Tuning a minibinder against a dinoflagellate lipid-recognition protein

The target was an MD-2-related lipid-recognition domain-containing protein from Dinophyceae, possibly just one domain of it, with this sequence: MPGAFGLILWVSALAAHASAHEAVKLSWQDCGLLADEKGIELLDYTHEPDPIVLGEPYVITRRFRSLLDRPIQNLTETFQSYNRTAPATWTPTFAGGPFSRCGREQYQTRCPLQPKEEFACHEHHPATHVTGAGTHRAVEHYFADGTFVGCAVVVYQYTAPDPILTLL

The starting binder was a 70-residue miniprotein: MDEEIKKIIEKAEKMNAEELEKWLKENYPDAVKAAFKNITPKELPTKETFKTFLIKSLYYYLWYKKQDKQ

Predicted starting complex, target first:
């Protein structure tokens, strides 16, 4: 029978698991379209903070790998965003693009992107209230020099500020 | 929010949905084209959702264009 130290470690593991279980986390996936012309692989998609807090700045980071045997001179993206307005209902909130992910210090993406290269794109957003709290979905399409090469669906959260008051 | 963008958005927010759509087509046609490339009006069933969609799409159009200008 383990001593008091074994019991303490067990309690610590439960607390860590319970904390992670309660967190609402961004999820993302490849769109699942046919891969025969897939030219970019999404490796990671994050928000900082996660969830995004209304009224505070946030950063979107996308990590990619080129699957092409040639450089990408210009990587562009289109986006469609939705808010969940009912359990099975997604209402469009905004859409746009194509916009380049190249050549900007804020994006930290350097083009041309070399064959097979892993790279990150950082997108810094100011504090703004152009959207509301709740569950959101983004569909993003990626283009290498105008050719469609990849797609992602991201489900994420906006939350009200001051989560400490919510816990009281 | 950027002051130039803020003034444009505040102007857009004062319009009703019909005024806003007409004004956007005249002054920001590329933003309208981009917004409706993969979104159909049927997905925006109320004047409120349609207007909100246009205003938010205009905001991100202006914001991304300003990033492209450095």
């Amino acid at each position: 029978m383990p001593g008091a130290f074994g019991l303490i470690l067990w309690v610590s593991a439960l607390a860590a698991h319970a904390s992670a279980h309660e967190a609402v986390k961004l999820s993302w996936q490849d769109c699942g379209l046919l891969a025969d012309e897939k030219g970019i692989e999404l490796l990671d998609y994050t928000h900082e903070p996660d969830p995004i807090v209304l009224g505070e700045p946030y950063v979107i980071t996308r990590r990619f790998r080129s699957l092409l045997d040639r450089p990408i001179q210009n990587l562009t993206e289109t986006f469609q965003s939705y808010n969940r307005t009912a359990p099975a209902t997604w209402t469009p909130t905004f859409a746009g693009g194509p916009f380049s992910r190249c050549g900007r210090e804020q994006y930290q993406t350097r083009c041309p992107l070399q064959p097979k290269e892993e790279f990150a794109c950082h997108e810094h957003h100011p504090a703004t209230h152009v959207t509301g709290a709740g569950t959101h979905r983004a569909v993003e399409h990626y283009f290498a020099d105008g050719t469609f090469v990849g797609c992602a669906v991201v489900v994420y959260q906006y939350t009200a500020p001051d989560p400490i008051l919510t816990l009281l | 929010m950027d002051e130039e963008i803020k003034k444009i958005i505040e102007k857009a927010e004062k319009m009703n949905a019909e005024e806003l759509e007409k004004w956007l087509k005249e002054n920001y046609p590329d933003a309208v084209k981009a917004a409706f490339k993969n979104i159909t009006p049927k997905e925006l069933p109320t004047k409120e959702t349609f207007k909100t969609f246009l205003i938010k799409s205009l905001y991100y159009y202006l914001w991304y264009k300003k990033q492209d200008k450095q």

The site lay mostly on the target's strands and their adjoining loops. The binder's fourth helix ran across it, placing Phe53 on the target strand from Pro92 to Ala95, Tyr60 on target Phe79 and Phe94, and Trp63 on the target stretch from Glu123 to Pro126. From the same helix, Lys56 reached target Thr93, Phe94, Val130 and Thr131, while Tyr64 met target Phe79, Phe99 and Glu123. The preceding binder loop, carrying Asn38, Ile39, Glu43 and Leu44, covered a patch formed by target Gln80, Tyr82 and Pro92.

Every structure here was computed, and every binding outcome was inferred from those predictions rather than measured. A script chose the substitutions, and each mutant was compared with the parent sequence, meaning the best design up to that point.

1. The predicted binding verdict on Asn38Phe in the binder was much worse. This loop asparagine had rested against target Gln80, and the phenylalanine kept that contact while also reaching target His141. A bulky, nonpolar ring may have been a poor match for these polar neighbours, or the loop may have depended on asparagine's tolerance for unusual backbone angles. Touching more of the target did not make a better design.

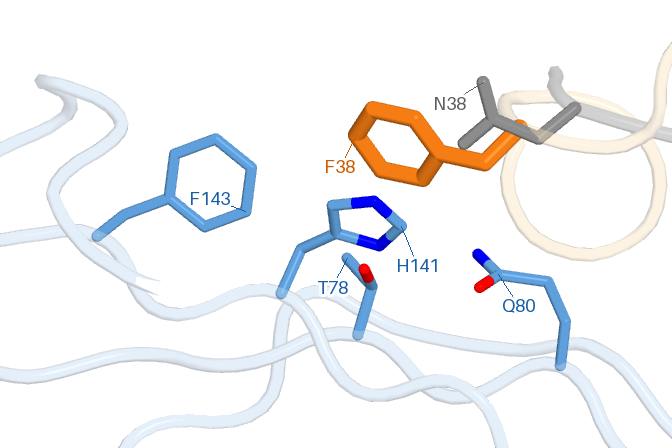
Binder Asn38Phe near target Thr78, Gln80, His141 and Phe143, with the old side chain in gray, the new one in orange and target residues in blue. Only one of the repeated predictions is pictured each time, with dashes for its possible hydrogen bonds; the text follows the consensus of the predictions, so the two can differ.

2. Ile39Val was flagged as making little difference to predicted affinity, and the parent sequence stayed. The binder's isoleucine had spanned target Gln80, Tyr82 and Pro92, whereas valine, one carbon smaller, retained only Pro92. Both side chains branch right next to the backbone, so that shape and the proline contact may have mattered more than the extra reach.

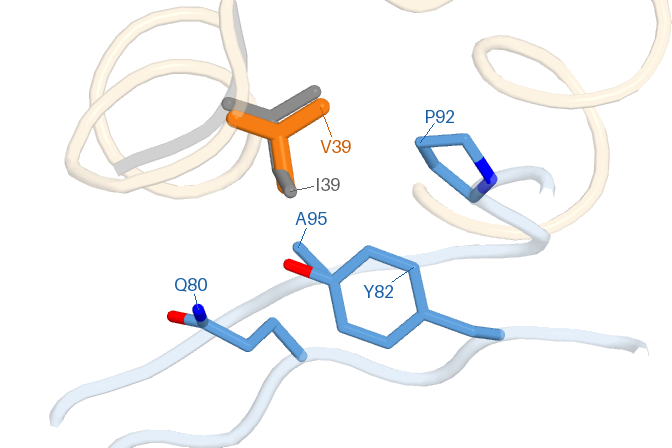
Binder Ile39Val beside target Gln80, Tyr82, Pro92 and Ala95.

3. The binder was altered by Tyr64Phe, and its modelled grip on the target loosened sharply. The tyrosine had lain against target Phe79 and Phe99 and formed a hydrogen bond with target Glu123. The mutant could not be placed reliably on the target, leaving no new contacts to inspect. Since phenylalanine lacks only the hydroxyl, the loss of that hydrogen-bonding group was the likeliest cause.

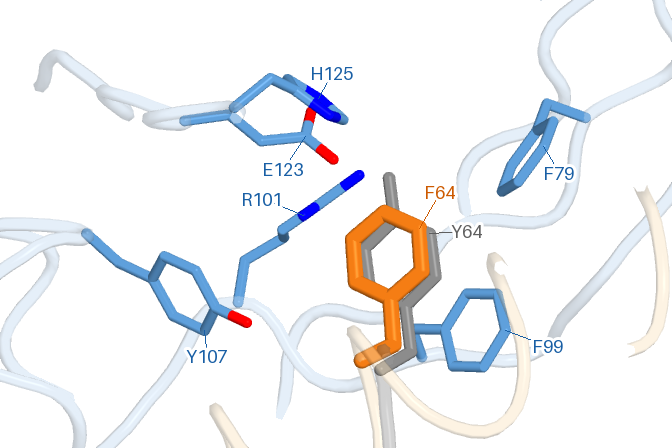
Binder Tyr64Phe among target Phe79, Phe99, Arg101 and Glu123.

4. For Ile39Leu, the computed verdict was much poorer binding. Leucine gave up the isoleucine's packing on target Gln80 and Tyr82 and merely grazed Pro92 and Ala95, while binder Leu44 also came off target Pro92. Binder Glu43 gained a hydrogen bond to target Tyr82 and a salt bridge to target Arg137, but these did not rescue the design. Set beside the tolerated valine, this suggested that moving the branch point outward disturbed the loop's fit around the proline.

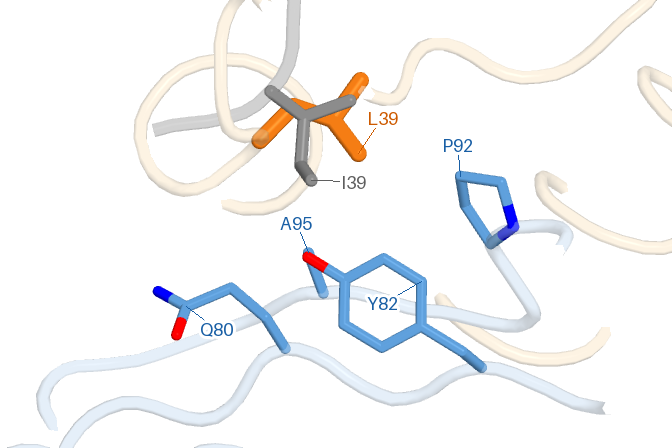
Binder Ile39Leu with target Gln80, Tyr82, Pro92 and Ala95.

5. Glu43Asp was flagged as a predicted affinity gain, and this mutant became the parent sequence. The binder loop residue leaned on target Pro92 both before and after, so the contacts did not explain the gain. Aspartate keeps the negative charge on a shorter, less flexible side chain, which may have suited the loop.

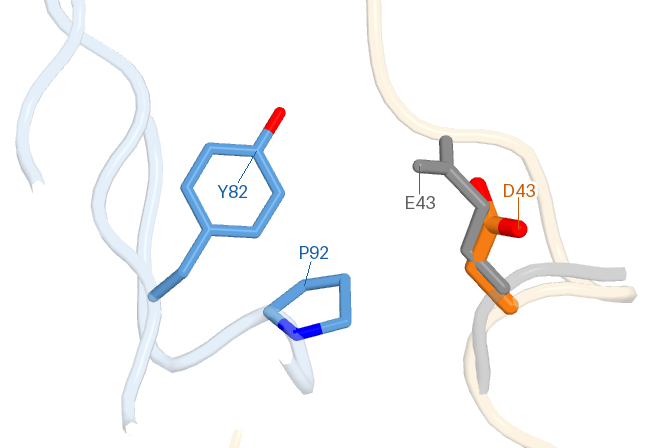
Binder Glu43Asp next to target Tyr82 and Pro92.

6. With Tyr61Phe, the binder's predicted hold weakened. In the parent sequence this fourth-helix tyrosine only brushed target Phe99, and the phenylalanine settled more fully against it. Closer packing between aromatic rings would ordinarily look helpful, so the contacts offered no clear reason for the loss. The tyrosine stayed.

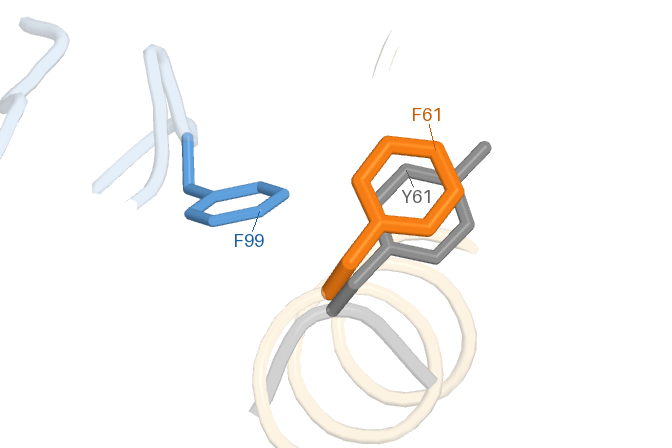
Binder Tyr61Phe alongside target Phe99.

7. The verdict on Asp43Phe was a large drop in predicted binding. Aspartate had sat against target Pro92, but the mutant had no dependable docked arrangement. Aromatic rings often stack well on proline, yet this binder position had accommodated both acidic residues and did not accept the ring. Too much bulk, or the loss of charge, may have been responsible.

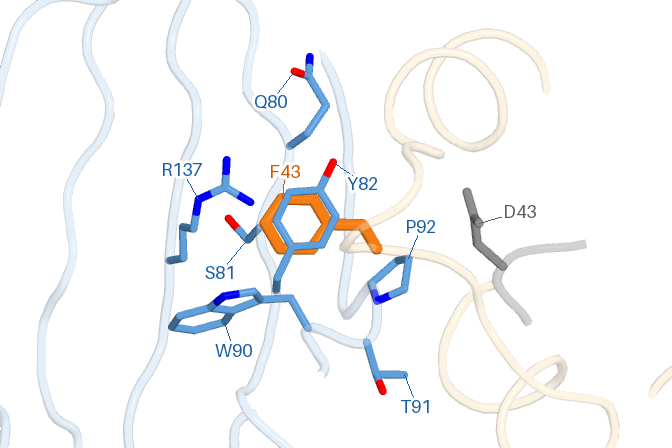
Binder Asp43Phe overlaid on the earlier design's pose, near target Tyr82, Trp90, Pro92 and Arg137.

8. Tyr64Phe, now in the parent sequence carrying Asp43, was flagged for a large loss of predicted affinity. The ring still lay against target Phe79, Phe99 and Glu123, and it exchanged a contact with target Arg101 for one with Tyr107. The hydrogen bond to Glu123 was gone. With so much of the packing preserved, the result again pointed to the hydroxyl.

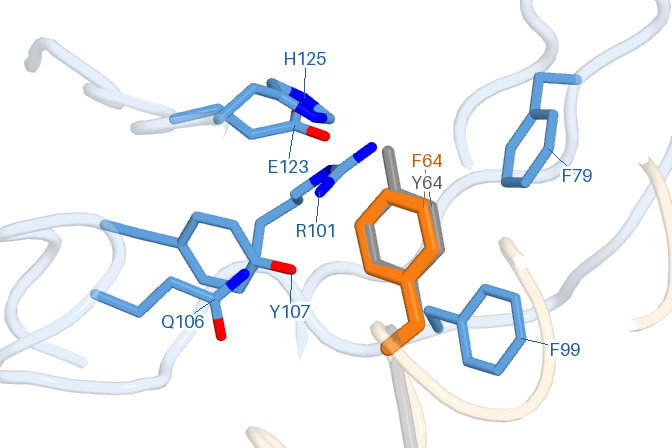
Binder Tyr64Phe surrounded by target Phe79, Phe99, Arg101, Tyr107 and Glu123.

9. The binder was altered by Leu44Met, which left its computed grip far looser. Methionine touched target Pro92 just as leucine had. Elsewhere, binder Pro45 picked up target Thr91 and binder Lys56 lost target Thr93. These modest shifts did not readily account for so large a loss, although a flexible, unbranched side chain may have braced the loop less well.

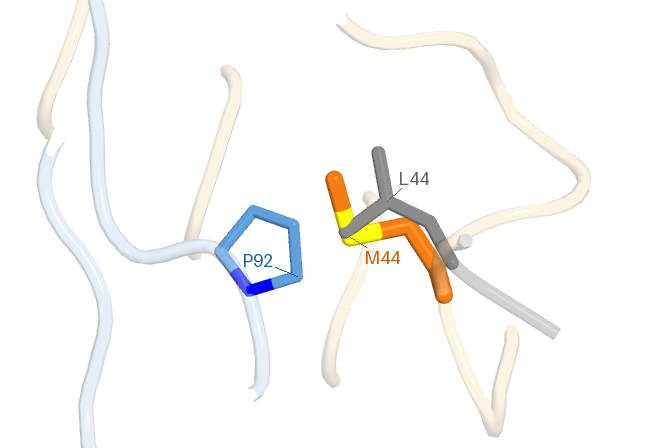
Binder Leu44Met beside target Pro92.

10. Predicted binding was judged much worse for Ala35Ser. This alanine, in the binder's third helix, made only glancing contact with target Ala95, and the serine mutant could not be positioned with confidence. Serine is more polar and less favourable in a helix, so it may have unsettled the binder just ahead of the contact loop.

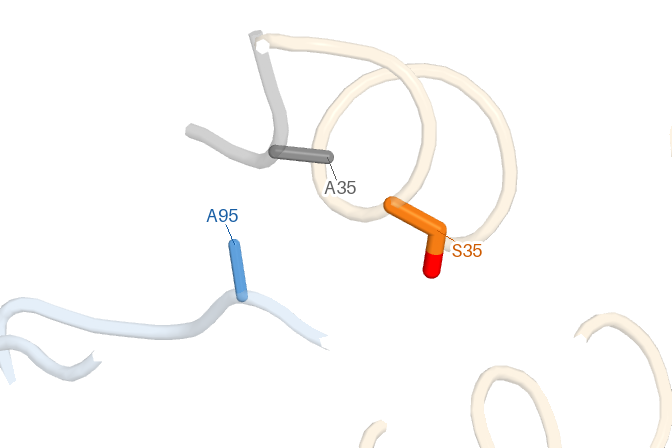
Binder Ala35Ser close to target Ala95.

11. The flag on Tyr60Glu was a steep fall in expected affinity. The binder's tyrosine had nestled against target Phe79 and Phe94, and with glutamate no trustworthy complex emerged. The substitution removed a broad ring and offered a negative charge to a nonpolar patch, where the cost of shedding water would probably go unrepaid.

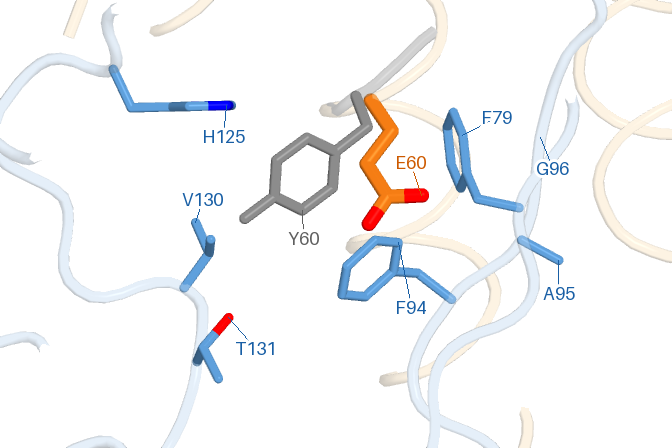
Binder Tyr60Glu overlaid on the earlier design's pose, with target Phe79, Phe94, His125 and Val130.

12. The binder received Thr52Val + Tyr64Ile, and its modelled hold slackened greatly. Both positions lay in the fourth helix, where Thr52 had skimmed target Thr93 and Tyr64 had engaged target Phe79, Phe99, Arg101 and Glu123. The mutant's placement was uncertain. Earlier results made the loss of Tyr64 the natural suspect, but neither substitution was tested alone.

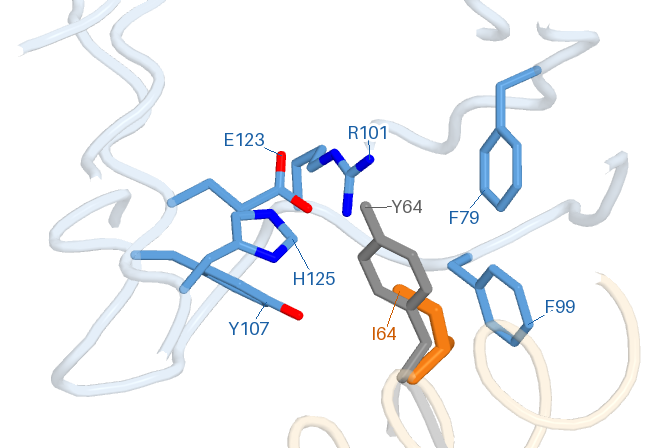
Binder Tyr64Ile superimposed on the earlier design's pose, among target Phe79, Phe99, Arg101 and Glu123.

13. For Tyr64Leu, the verdict was far weaker predicted binding, and no reliable bound structure was found. Leucine is hydrophobic and comfortable in a helix, but it has neither the flat ring that had met target Phe79 and Phe99 nor the hydroxyl that had bonded to target Glu123. Hydrophobicity alone appeared insufficient here.

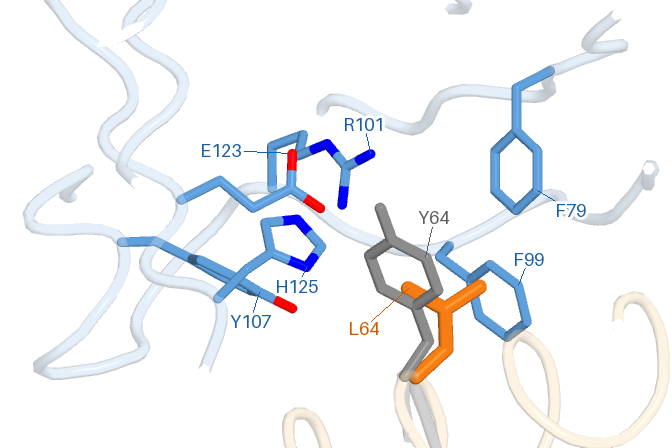
Binder Tyr64Leu laid onto the earlier design's pose, near target Phe79, Phe99, Tyr107 and Glu123.

14. Tyr60Pro was flagged for a severe loss of computed affinity. The tyrosine's seat on target Phe79 and Phe94 gave way to a complex that could not be modelled convincingly. Proline lacks the backbone hydrogen that a helix needs, so this substitution probably distorted the binder's main contact helix as well as removing a ring from it.

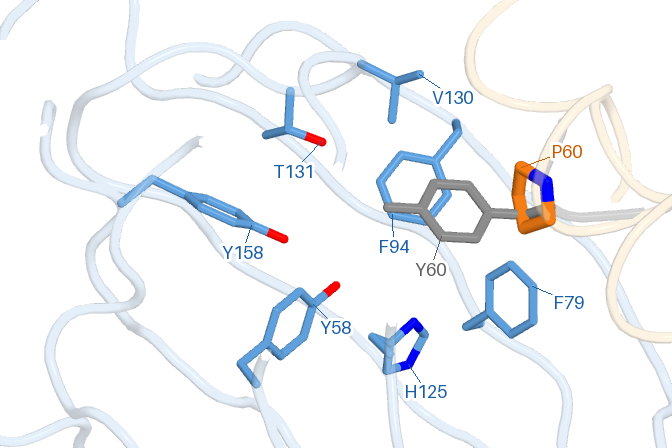
Binder Tyr60Pro overlaid on the earlier design's pose, with target Tyr58, Phe79, Phe94 and His125.

15. The binder was altered by Thr40Ser + Thr46Asn, and its predicted grip tightened. Both substitutions joined Asp43 in the parent sequence. Neither loop position made a lasting contact with the target before or after, so the contacts gave no explanation. Replacing branched threonines may have let the loop adopt its bound shape more easily, but the credit could not be assigned to either change.

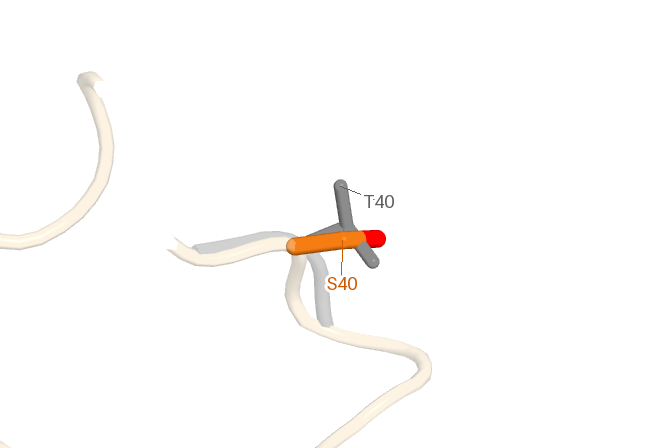
Binder Thr40Ser, with no target residue near enough to be drawn.

16. The computed binding verdict on Ile9Gly was worse. This position in the binder's first helix had no consistent contact with the target as either residue. Glycine removes a hydrophobic side chain and makes a helix more flexible, so the cost plausibly arose within the binder's own fold.

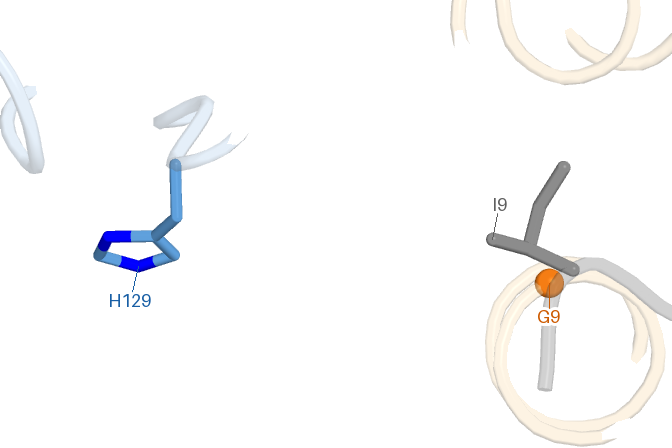
Binder Ile9Gly with target His129.

17. Lys69Arg was flagged as roughly neutral for predicted affinity and was not carried forward. Near the end of the binder's fourth helix, the lysine's backbone had formed a hydrogen bond with target Arg104, whereas arginine made no persistent contact. Binder Tyr59 and Tyr60 meanwhile gained packing against target Val130. These changes may have cancelled out, or each may have mattered little.

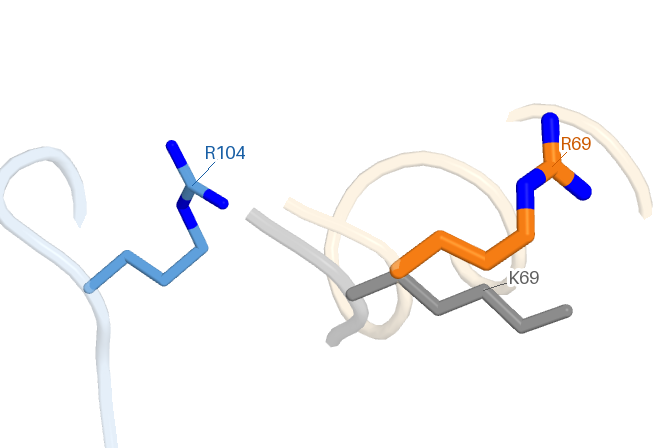
Binder Lys69Arg near target Arg104.

18. Tyr64Phe was made in the parent sequence carrying Ser40, Asp43 and Asn46, and the modelled grip loosened. Phenylalanine kept the packing on target Phe79, Phe99, Arg101 and Glu123 and added target Tyr107, but it could not hydrogen-bond to Glu123. The penalty was milder than in the earlier backgrounds, yet extra packing still did not seem to replace the hydroxyl.

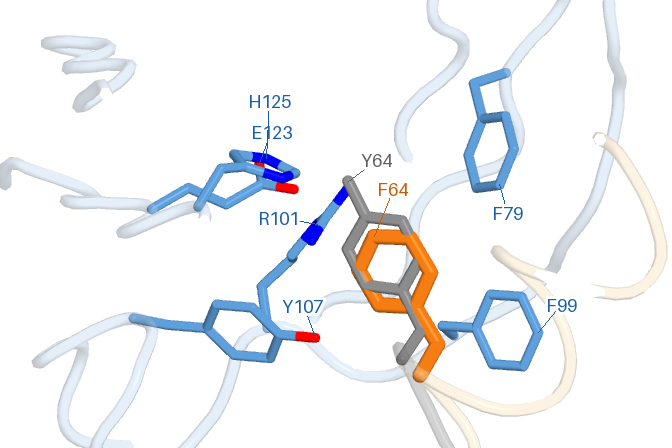
Binder Tyr64Phe amid target Phe79, Phe99, Arg101, Tyr107 and Glu123.

19. The verdict on Lys56Gly was improved predicted binding, and the substitution was kept. The fourth-helix lysine had pressed against target Phe94 and Thr131, while glycine only lightly touched target Thr93, Phe94 and Val130. One helical turn away, binder Tyr60 gained a hydrogen bond to target Tyr58. Glycine usually costs a helix some stability, but removing a long, charged side chain beside this largely nonpolar patch may have let Tyr60 settle into a better position.

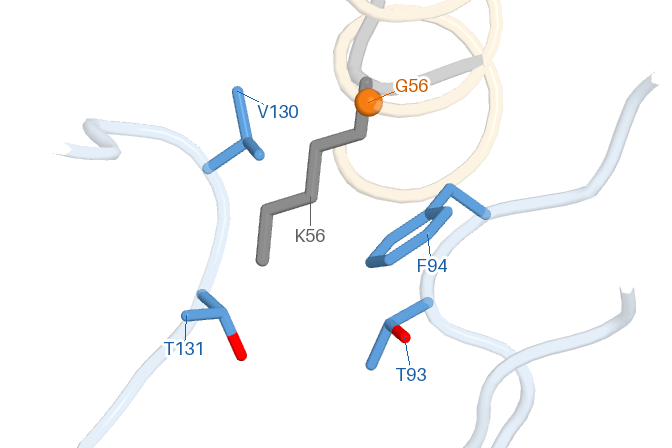
Binder Lys56Gly facing target Thr93, Phe94, Val130 and Thr131.

The best design overall carried Thr40Ser + Glu43Asp + Thr46Asn + Lys56Gly. It was predicted to bind far better than the starting binder, and its interface was modelled with confidence.

Its sequence was: MDEEIKKIIEKAEKMNAEELEKWLKENYPDAVKAAFKNISPKDLPNKETFKTFLIGSLYYYLWYKKQDKQ

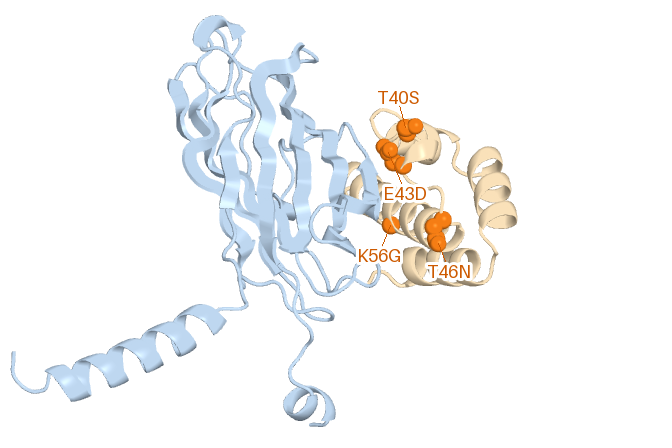
The whole final complex, with the target in pale blue, the binder in pale orange and the substituted positions 40, 43, 46 and 56 as orange spheres.

What the predictions favoured against this target was, first, a helix presenting aromatic side chains. Binder Phe53 covered target Pro92 to Ala95, Trp63 lay on target His124 to Pro126, and Ser57 hydrogen-bonded to the backbone of target Ala95, though none of these was varied. Binder positions 60 and 64 were best served by tyrosine, with a ring for the target's phenylalanines and a hydroxyl for a polar partner. In the final model, Tyr60 bonded to target Tyr58, and Tyr64 to target Arg101 and Glu123. Tyrosine also did better than phenylalanine at binder position 61, and glycine did better than lysine at 56.

The predictions also favoured a binder loop fitted closely around target Gln80 and Pro92, with asparagine at 38, isoleucine or valine at 39, aspartate at 43 and leucine at 44, along with Ser40 and Asn46 as a pair. In that loop they argued against phenylalanine at 38 or 43, and even against the mild-looking swaps to leucine at 39 and methionine at 44. In the binder's helices, the changes to avoid were glycine at 9, serine at 35, glutamate or proline at 60 and, most consistently, giving up the tyrosine at 64.